Side-chain edits at the interface between a minibinder and ribonuclease H

The target is ribonuclease H from Microvirga tunisiensis, or possibly one domain of it: MTNEHAEPVIVAYVNGHTVGNPGPGGWGIAALAKNGTFQELSGTALGSVTNNQMELLAAIALFSRLDRRTEVIVYADSQYLIHGMNEYLAKWKQKAWRTSDGKPVKNAEFWILLDRLTSRHRVTWNWVPGQFISPGNDVADRLAQTAANSQQLAA

The starting design is a minibinder of 80 residues: MKKKNKKDKKKEDKKEYKEELKDAAKIFAKIMEEFVGIPFDIEDYFDIDDDSTDEELEKLLDRYEEEFKKAIRKQIIVNR

The two are predicted to dock like this:
Amino acid sequence: MTNEHAEPVIVAYVNGHTVGNPGPGGWGIAALAKNGTFQELSGTALGSVTNNQMELLAAIALFSRLDRRTEVIVYADSQYLIHGMNEYLAKWKQKAWRTSDGKPVKNAEFWILLDRLTSRHRVTWNWVPGQFISPGNDVADRLAQTAANSQQLAA
Amino acid sequence: MKKKNKKDKKKEDKKEYKEELKDAAKIFAKIMEEFVGIPFDIEDYFDIDDDSTDEELEKLLDRYEEEFKKAIRKQIIVNR
Repeated sequence: MTNEHAEPVIVAYVNGHTVGNPGPGGWGIAALAKNGTFQELSGTALGSVTNNQMELLAAIALFSRLDRRTEVIVYADSQYLIHGMNEYLAKWKQKAWRTSDGKPVKNAEFWILLDRLTSRHRVTWNWVPGQFISPGNDVADRLAQTAANSQQLAA
Repeated sequence: MKKKNKKDKKKEDKKEYKEELKDAAKIFAKIMEEFVGIPFDIEDYFDIDDDSTDEELEKLLDRYEEEFKKAIRKQIIVNR
């Protein structure tokens, strides 16, 4: 018999969207906790933003919700986000946030914040194909689109 | 004997770390103000003096992170 007094477990899909790129932006999260709690979260951003910035902000918002060490299994259709966290983060930190050709890492401030917010958690980053393949990703994508559209109308 | 001694190097390292901490706090404030739209005055949360230890400085940054989390949580829309 396994005793499940372990830390909380969350499966989350994150997505970002803009109207234009750059343009009005939004982000969405579909999250399922091991205890069966399900949440749909969204938000916007000020000004004209890129798709990649909204992908990062979605993840930042997810981890900003957590009060204690959590195991988080993240799904996203953003290769930018997934490869950034899985492949490039350690190299960027080692090279003082510059790419191999000496230029500053784009969105370094978002990456630095996300790295700090995730460092206390056990996080797995998984890429999924977009559009009509994964229902959780479709929910997060719809939330992001709705938020971006509402930001465009309020501007 | 113009070379830096251990005391001068330690003081120089602490000053550099303090500046890095302030830079990190400015990054958090920039995201809050520019992308989330919440004024975030680093001076209200940031009290460092020259005698602070590295541990004390990290604790101040942890507090800043927690205030950032509180602020962004207020902007999240819960749809369900």

All structures and changes in binding described here are computational predictions, not laboratory measurements.

The first variant carries Phe35Gln, in the binder's first helix, and is predicted to bind worse than the starting design, which remains the current lead. The phenylalanine ring rests against target Val49, Gln53 and Phe110, while its backbone forms a hydrogen bond with the backbone of target Leu46. Glutamine keeps that bond but loses the packing, which suggests that a polar amide is a poor substitute in this largely nonpolar patch.

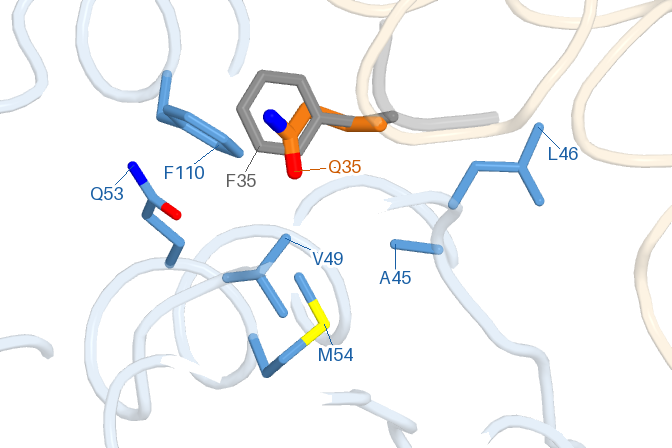
Binder edit Phe35Gln, with the old side chain in gray, the new one in orange, and target residues including Leu46, Val49, Gln53 and Phe110 in blue. The close-ups each come from a single predicted structure, whose polar contacts are dashed; the discussion ignores those that don't recur across predictions.

Ile72His, in the second helix, brings a large predicted loss. The isoleucine lies against Ala61 on a target helix, whereas the histidine variant cannot be placed on the target with confidence. A plausible reading is that a flat, polar imidazole is a poor partner for the methyl group of alanine, which offers it no hydrogen bond.

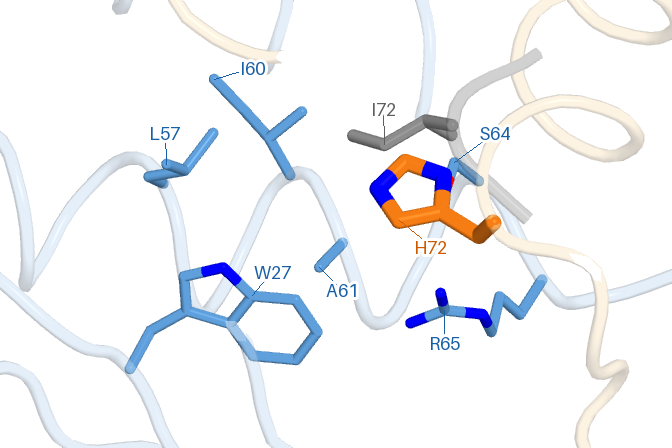
Binder edit Ile72His, shown with target Trp27, Leu57, Ile60, Ala61 and Ser64.

Glu65Trp, also in the second helix, is expected to hurt. The glutamate forms salt bridges with target Arg116 and Arg120 and touches Leu117; no reliable arrangement emerges for the tryptophan variant. The edit removes a negative charge beside the arginines and adds a bulky ring, and either change could account for the result.

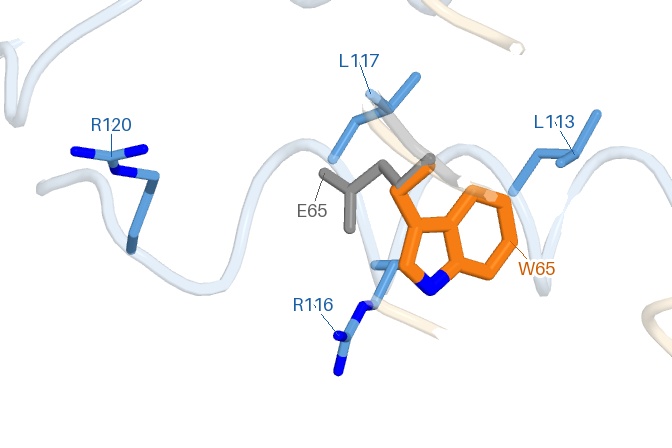
Binder edit Glu65Trp beside target Leu113, Arg116, Leu117 and Arg120.

With Phe35Asn, the design is predicted to bind worse. Its modelled interface is too uncertain to show what replaces the ring's contacts with target Val49, Gln53 and Phe110. Asparagine is an amide like glutamine, so the two results together suggest that this site disfavors polar side chains, although lost volume could also be responsible.

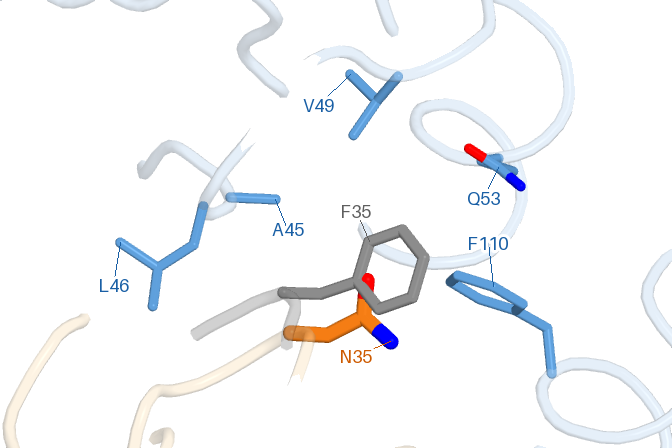
Binder edit Phe35Asn among target Leu46, Val49, Gln53 and Phe110.

Phe35Val leaves predicted binding about the same, and the current lead is kept. Valine no longer packs against target Val49 or Gln53, but it preserves the contact with Phe110 and the backbone hydrogen bond to Leu46. Since a small hydrocarbon side chain is tolerated, polarity is a likelier cause than size for the losses with the amides.

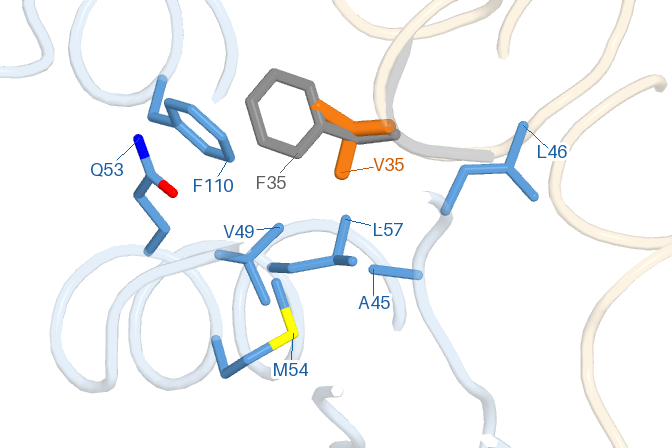
Binder edit Phe35Val with target Leu46, Val49, Gln53, Leu57 and Phe110.

Phe35Ile makes no appreciable difference to predicted binding and is not carried forward. Like valine, isoleucine retains the backbone bond to target Leu46 and leans on Phe110 while giving up Val49 and Gln53. Binder position 35 therefore appears to need a nonpolar side chain, though not necessarily an aromatic one.

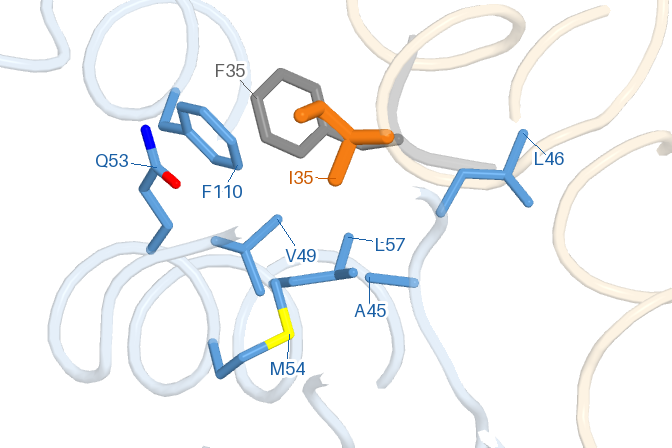
Binder edit Phe35Ile with target Leu46, Val49, Gln53, Leu57 and Phe110.

Ile77Arg, in the loop at the binder's C-terminal end, gives a predicted loss. Both residues make the same backbone hydrogen bond with Ser42 in a target strand, and the variant even adds a contact between binder Ile72 and target Ser64, so the contacts do not explain the outcome. One possibility is that isoleucine, which branches at its beta carbon, better favors the extended shape needed to pair with a strand.

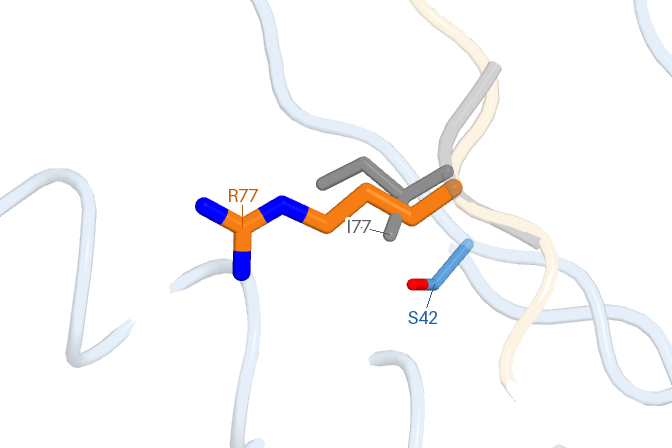
Binder edit Ile77Arg next to target Ser42.

The Ile77Ala variant is predicted to bind far worse. It yields no dependable model of the complex, leaving the fate of the backbone bond to target Ser42 unknown. Alanine and arginine differ greatly in size and charge, but both lack beta branching and are less hydrophobic than isoleucine. The side chain may thus help to hold the loop in shape, even though the contact with the target runs through the backbone.

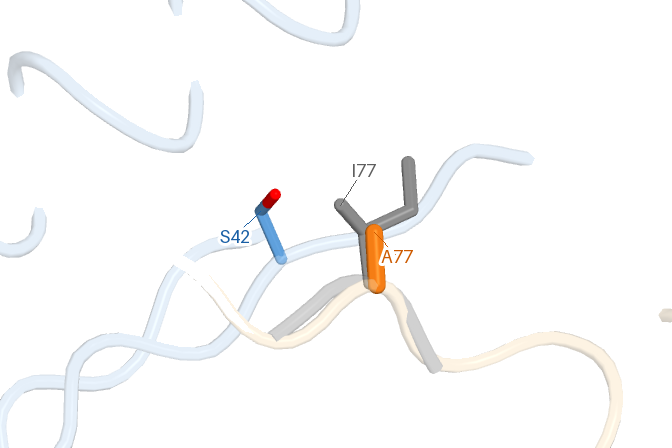
Binder edit Ile77Ala next to target Ser42.

Lys69Phe, in the second helix, is expected to hurt considerably. The lysine lies along target Ser64 and Leu117 and donates a hydrogen bond to the backbone of Leu66, despite sitting near the like charge of Arg120. How the phenylalanine variant would sit is unclear. Its ring removes the charge repulsion but cannot supply the hydrogen bond, so that bond, or the flexibility of lysine, probably matters more.

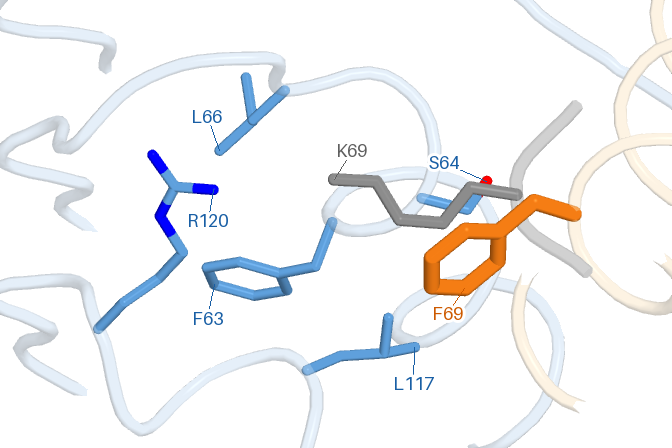
Binder edit Lys69Phe, shown with target Ser64, Leu66, Leu117 and Arg120.

Arg80Gln, at the binder's C terminus, is essentially neutral in the prediction, and the current lead keeps its arginine. That arginine rests on target Glu40 and forms a salt bridge with it, whereas glutamine only grazes Phe38 and Gln39. The salt bridge seems to contribute little, as is common for ion pairs at mobile chain ends.

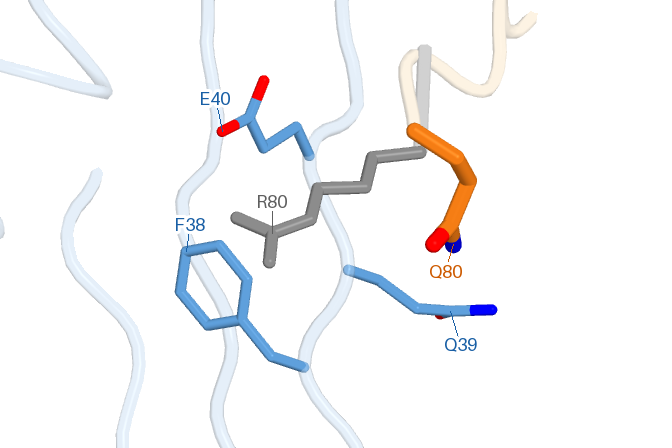
Binder edit Arg80Gln beside target Phe38, Gln39 and Glu40.

One residue earlier in the loop, Asn79Phe produces a large predicted loss. The asparagine pairs its backbone with that of target Glu40, packs against Glu40 and Leu143, and forms a hydrogen bond with Ser42. The variant has no trustworthy placement to compare with this. Phenylalanine cannot reproduce the hydrogen bonding of an amide, and its bulk may also keep the loop from lying along the target strand.

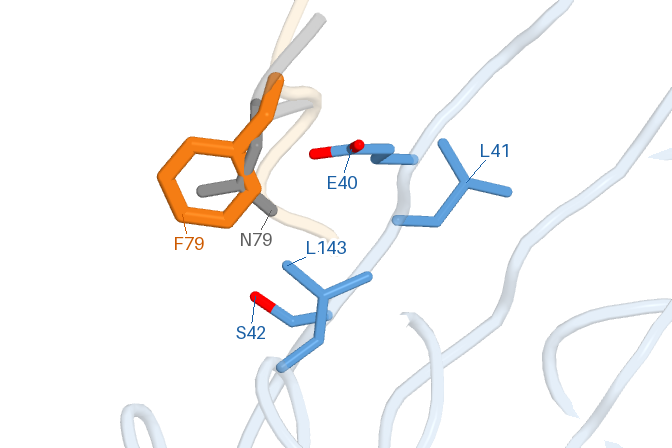
Binder edit Asn79Phe with target Glu40, Leu41, Ser42 and Leu143.

A variant with Phe68Tyr, in the second helix, is predicted to bind worse. The phenylalanine sits against target Ile60 and Leu113, while the contacts of the tyrosine cannot be assigned with confidence. The only chemical difference is a hydroxyl group, which may be crowded or left without a hydrogen-bonding partner among these hydrocarbon side chains.

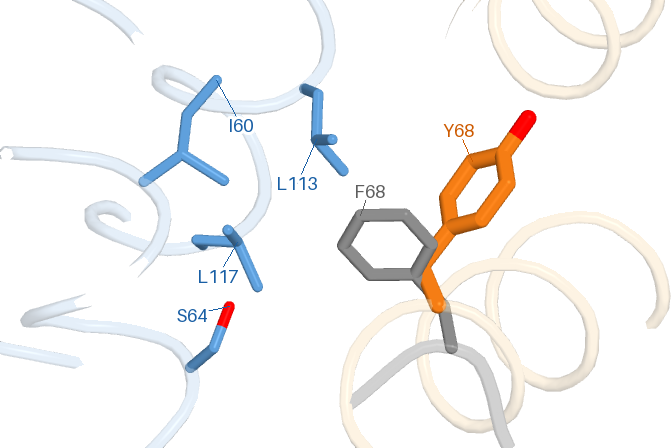
Binder edit Phe68Tyr among target Ile60, Ser64, Leu113 and Leu117.

Ile72Met, in the same helix, brings a large predicted gain, and this variant becomes the current lead. Where isoleucine packs only against target Ala61, methionine also reaches Leu57 and Ser64. Elsewhere, binder Lys30 comes to rest against target Glu109. A longer, flexible, unbranched side chain probably fills this part of the helical surface more completely, while keeping the nonpolar character that histidine lacks.

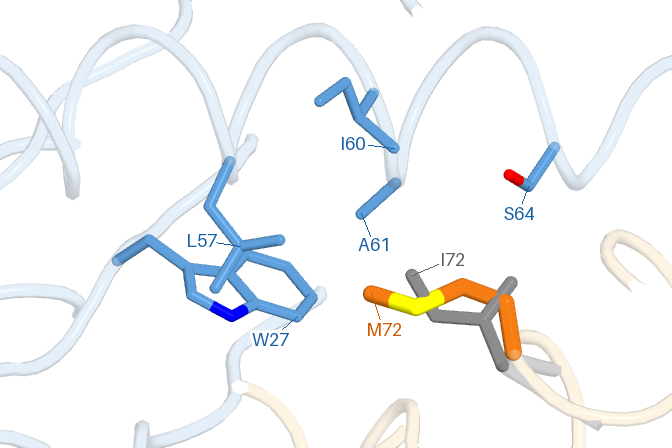
Binder edit Ile72Met, shown with target Trp27, Leu57, Ile60, Ala61 and Ser64.

Phe35Gln, now made in the design containing Met72, is again expected to hurt. This time glutamine stays against target Phe110, but the contacts with Val49 and Gln53 and the backbone bond to Leu46 disappear. Binder Lys30 and Arg80 also lose their packing against target Glu109 and Phe38, respectively. The recurring loss suggests that touching Phe110 is not enough when the side chain is polar.

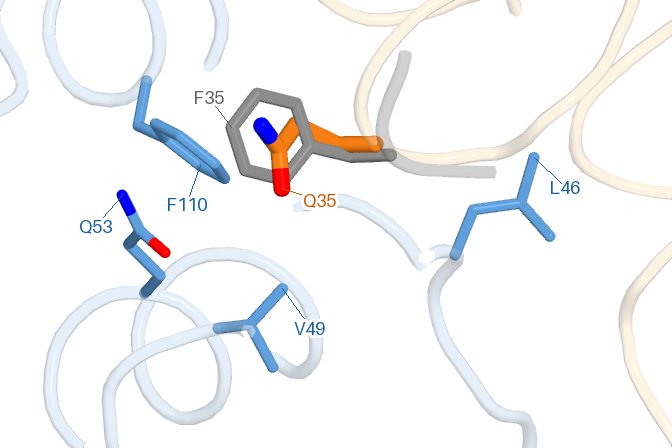
Binder edit Phe35Gln beside target Leu46, Val49, Gln53 and Phe110.

With Glu65Asp, in the second helix, the design is predicted to bind better, and the edit joins Met72 in the current lead. Aspartate keeps the salt bridge to target Arg116 and now packs against that residue, but gives up the glutamate's contacts with Arg120 and Leu117. Target Arg116 in turn loses its packing with binder Leu61 and its salt bridge with binder Asp62. These changes do not obviously add up to a gain. The shorter acid may hold Arg116 with less cost in flexibility, and it retains the charge that tryptophan removes.

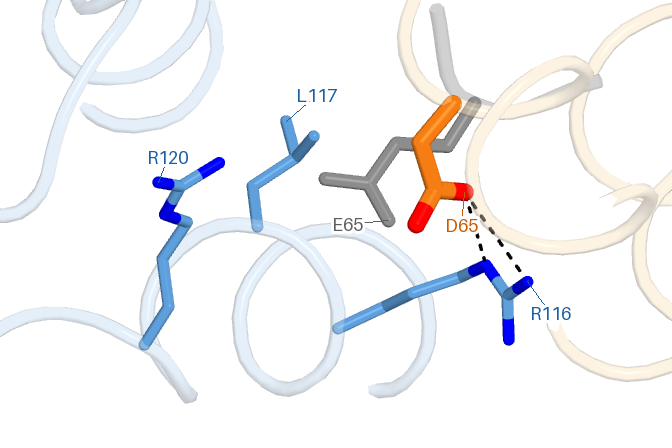
Binder edit Glu65Asp beside target Arg116, Leu117 and Arg120.

Val36Met, in the first helix, results in a predicted loss and is not kept. Valine makes only glancing contact with target Leu46 and Leu57, and methionine merely brushes Leu46. Elsewhere, binder Leu61 regains its contact with target Arg116, and binder Phe68 gains one with target Leu117. The contacts offer no clear cause, although the longer side chain evidently finds no extra surface to cover here, as it does at position 72.

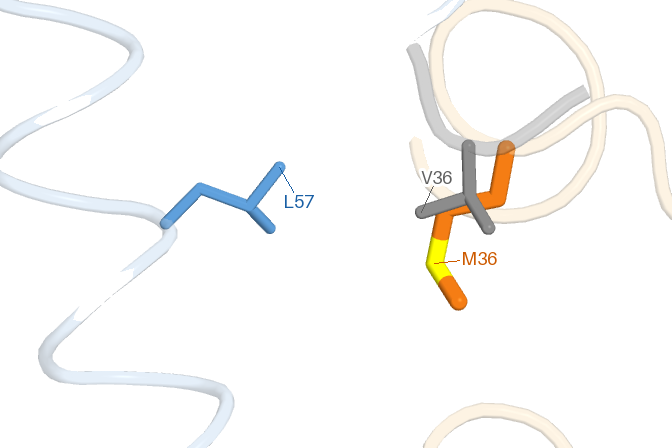
Binder edit Val36Met near target Leu57.

The Ile27Ser variant, also altered in the first helix, is predicted to bind far worse, so the current lead stands. Serine touches target Glu109 and Ile112, just as isoleucine does. Binder Arg73 stops packing against target Ser64, while target Arg116 gains salt bridges with binder Glu58 and Asp62 and packing with binder Leu61. This exchange does not account for so large a loss. Serine buries less nonpolar surface and is less favorable in a helix, and either property might be responsible.

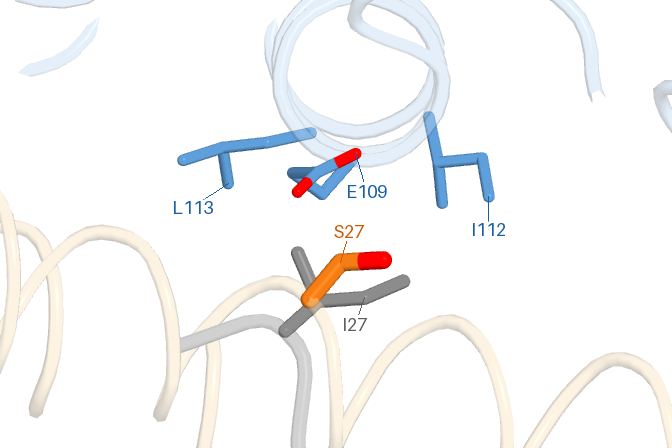
Binder edit Ile27Ser with target Glu109, Ile112 and Leu113.

The best design overall combines Ile72Met and Glu65Asp and is predicted to bind far better than the starting design, with a confidently modelled interface. Its sequence is: MKKKNKKDKKKEDKKEYKEELKDAAKIFAKIMEEFVGIPFDIEDYFDIDDDSTDEELEKLLDRYDEEFKKAMRKQIIVNR

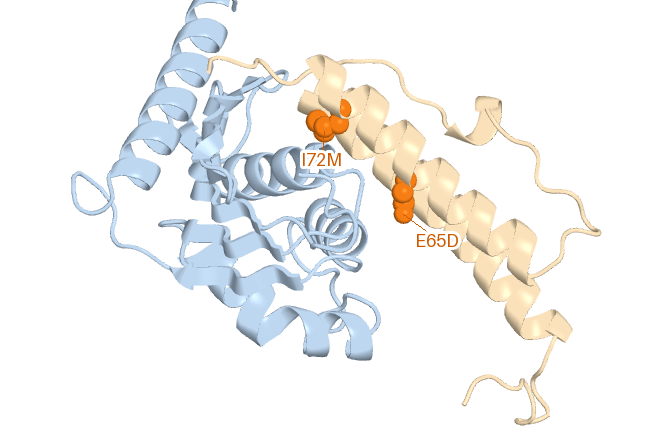
The whole final complex, with the target in pale blue, the binder in pale orange, and the side chains introduced by Glu65Asp and Ile72Met as orange spheres.

Taken together, the predictions favor a binder that covers the target's helical surface with nonpolar side chains. Methionine is the best residue tried at binder position 72, where it spans target Leu57, Ala61 and Ser64, and phenylalanine is preferred to tyrosine at position 68, against target Ile60 and Leu113. Position 35 accepts phenylalanine, valine or isoleucine beside target Phe110, and position 27 does much better with isoleucine than with serine. Binder Phe28, Ile31, Arg73, Ile76 and Val78 also line the modelled interface, but no variant tests them.

Around this core, the predictions favor specific polar partners: a short acid at binder position 65 for target Arg116, and lysine at position 69 for the backbone of target Leu66. They also favor a C-terminal loop that pairs with the target strand at Glu40 and Ser42, with isoleucine at binder position 77 and asparagine at 79, while position 80 tolerates the loss of its charge. The changes they argue against are polar groups at positions 27, 35, 68 and 72, large aromatic rings in place of the polar residues at 65, 69 and 79, alanine or arginine at 77, and methionine at 36.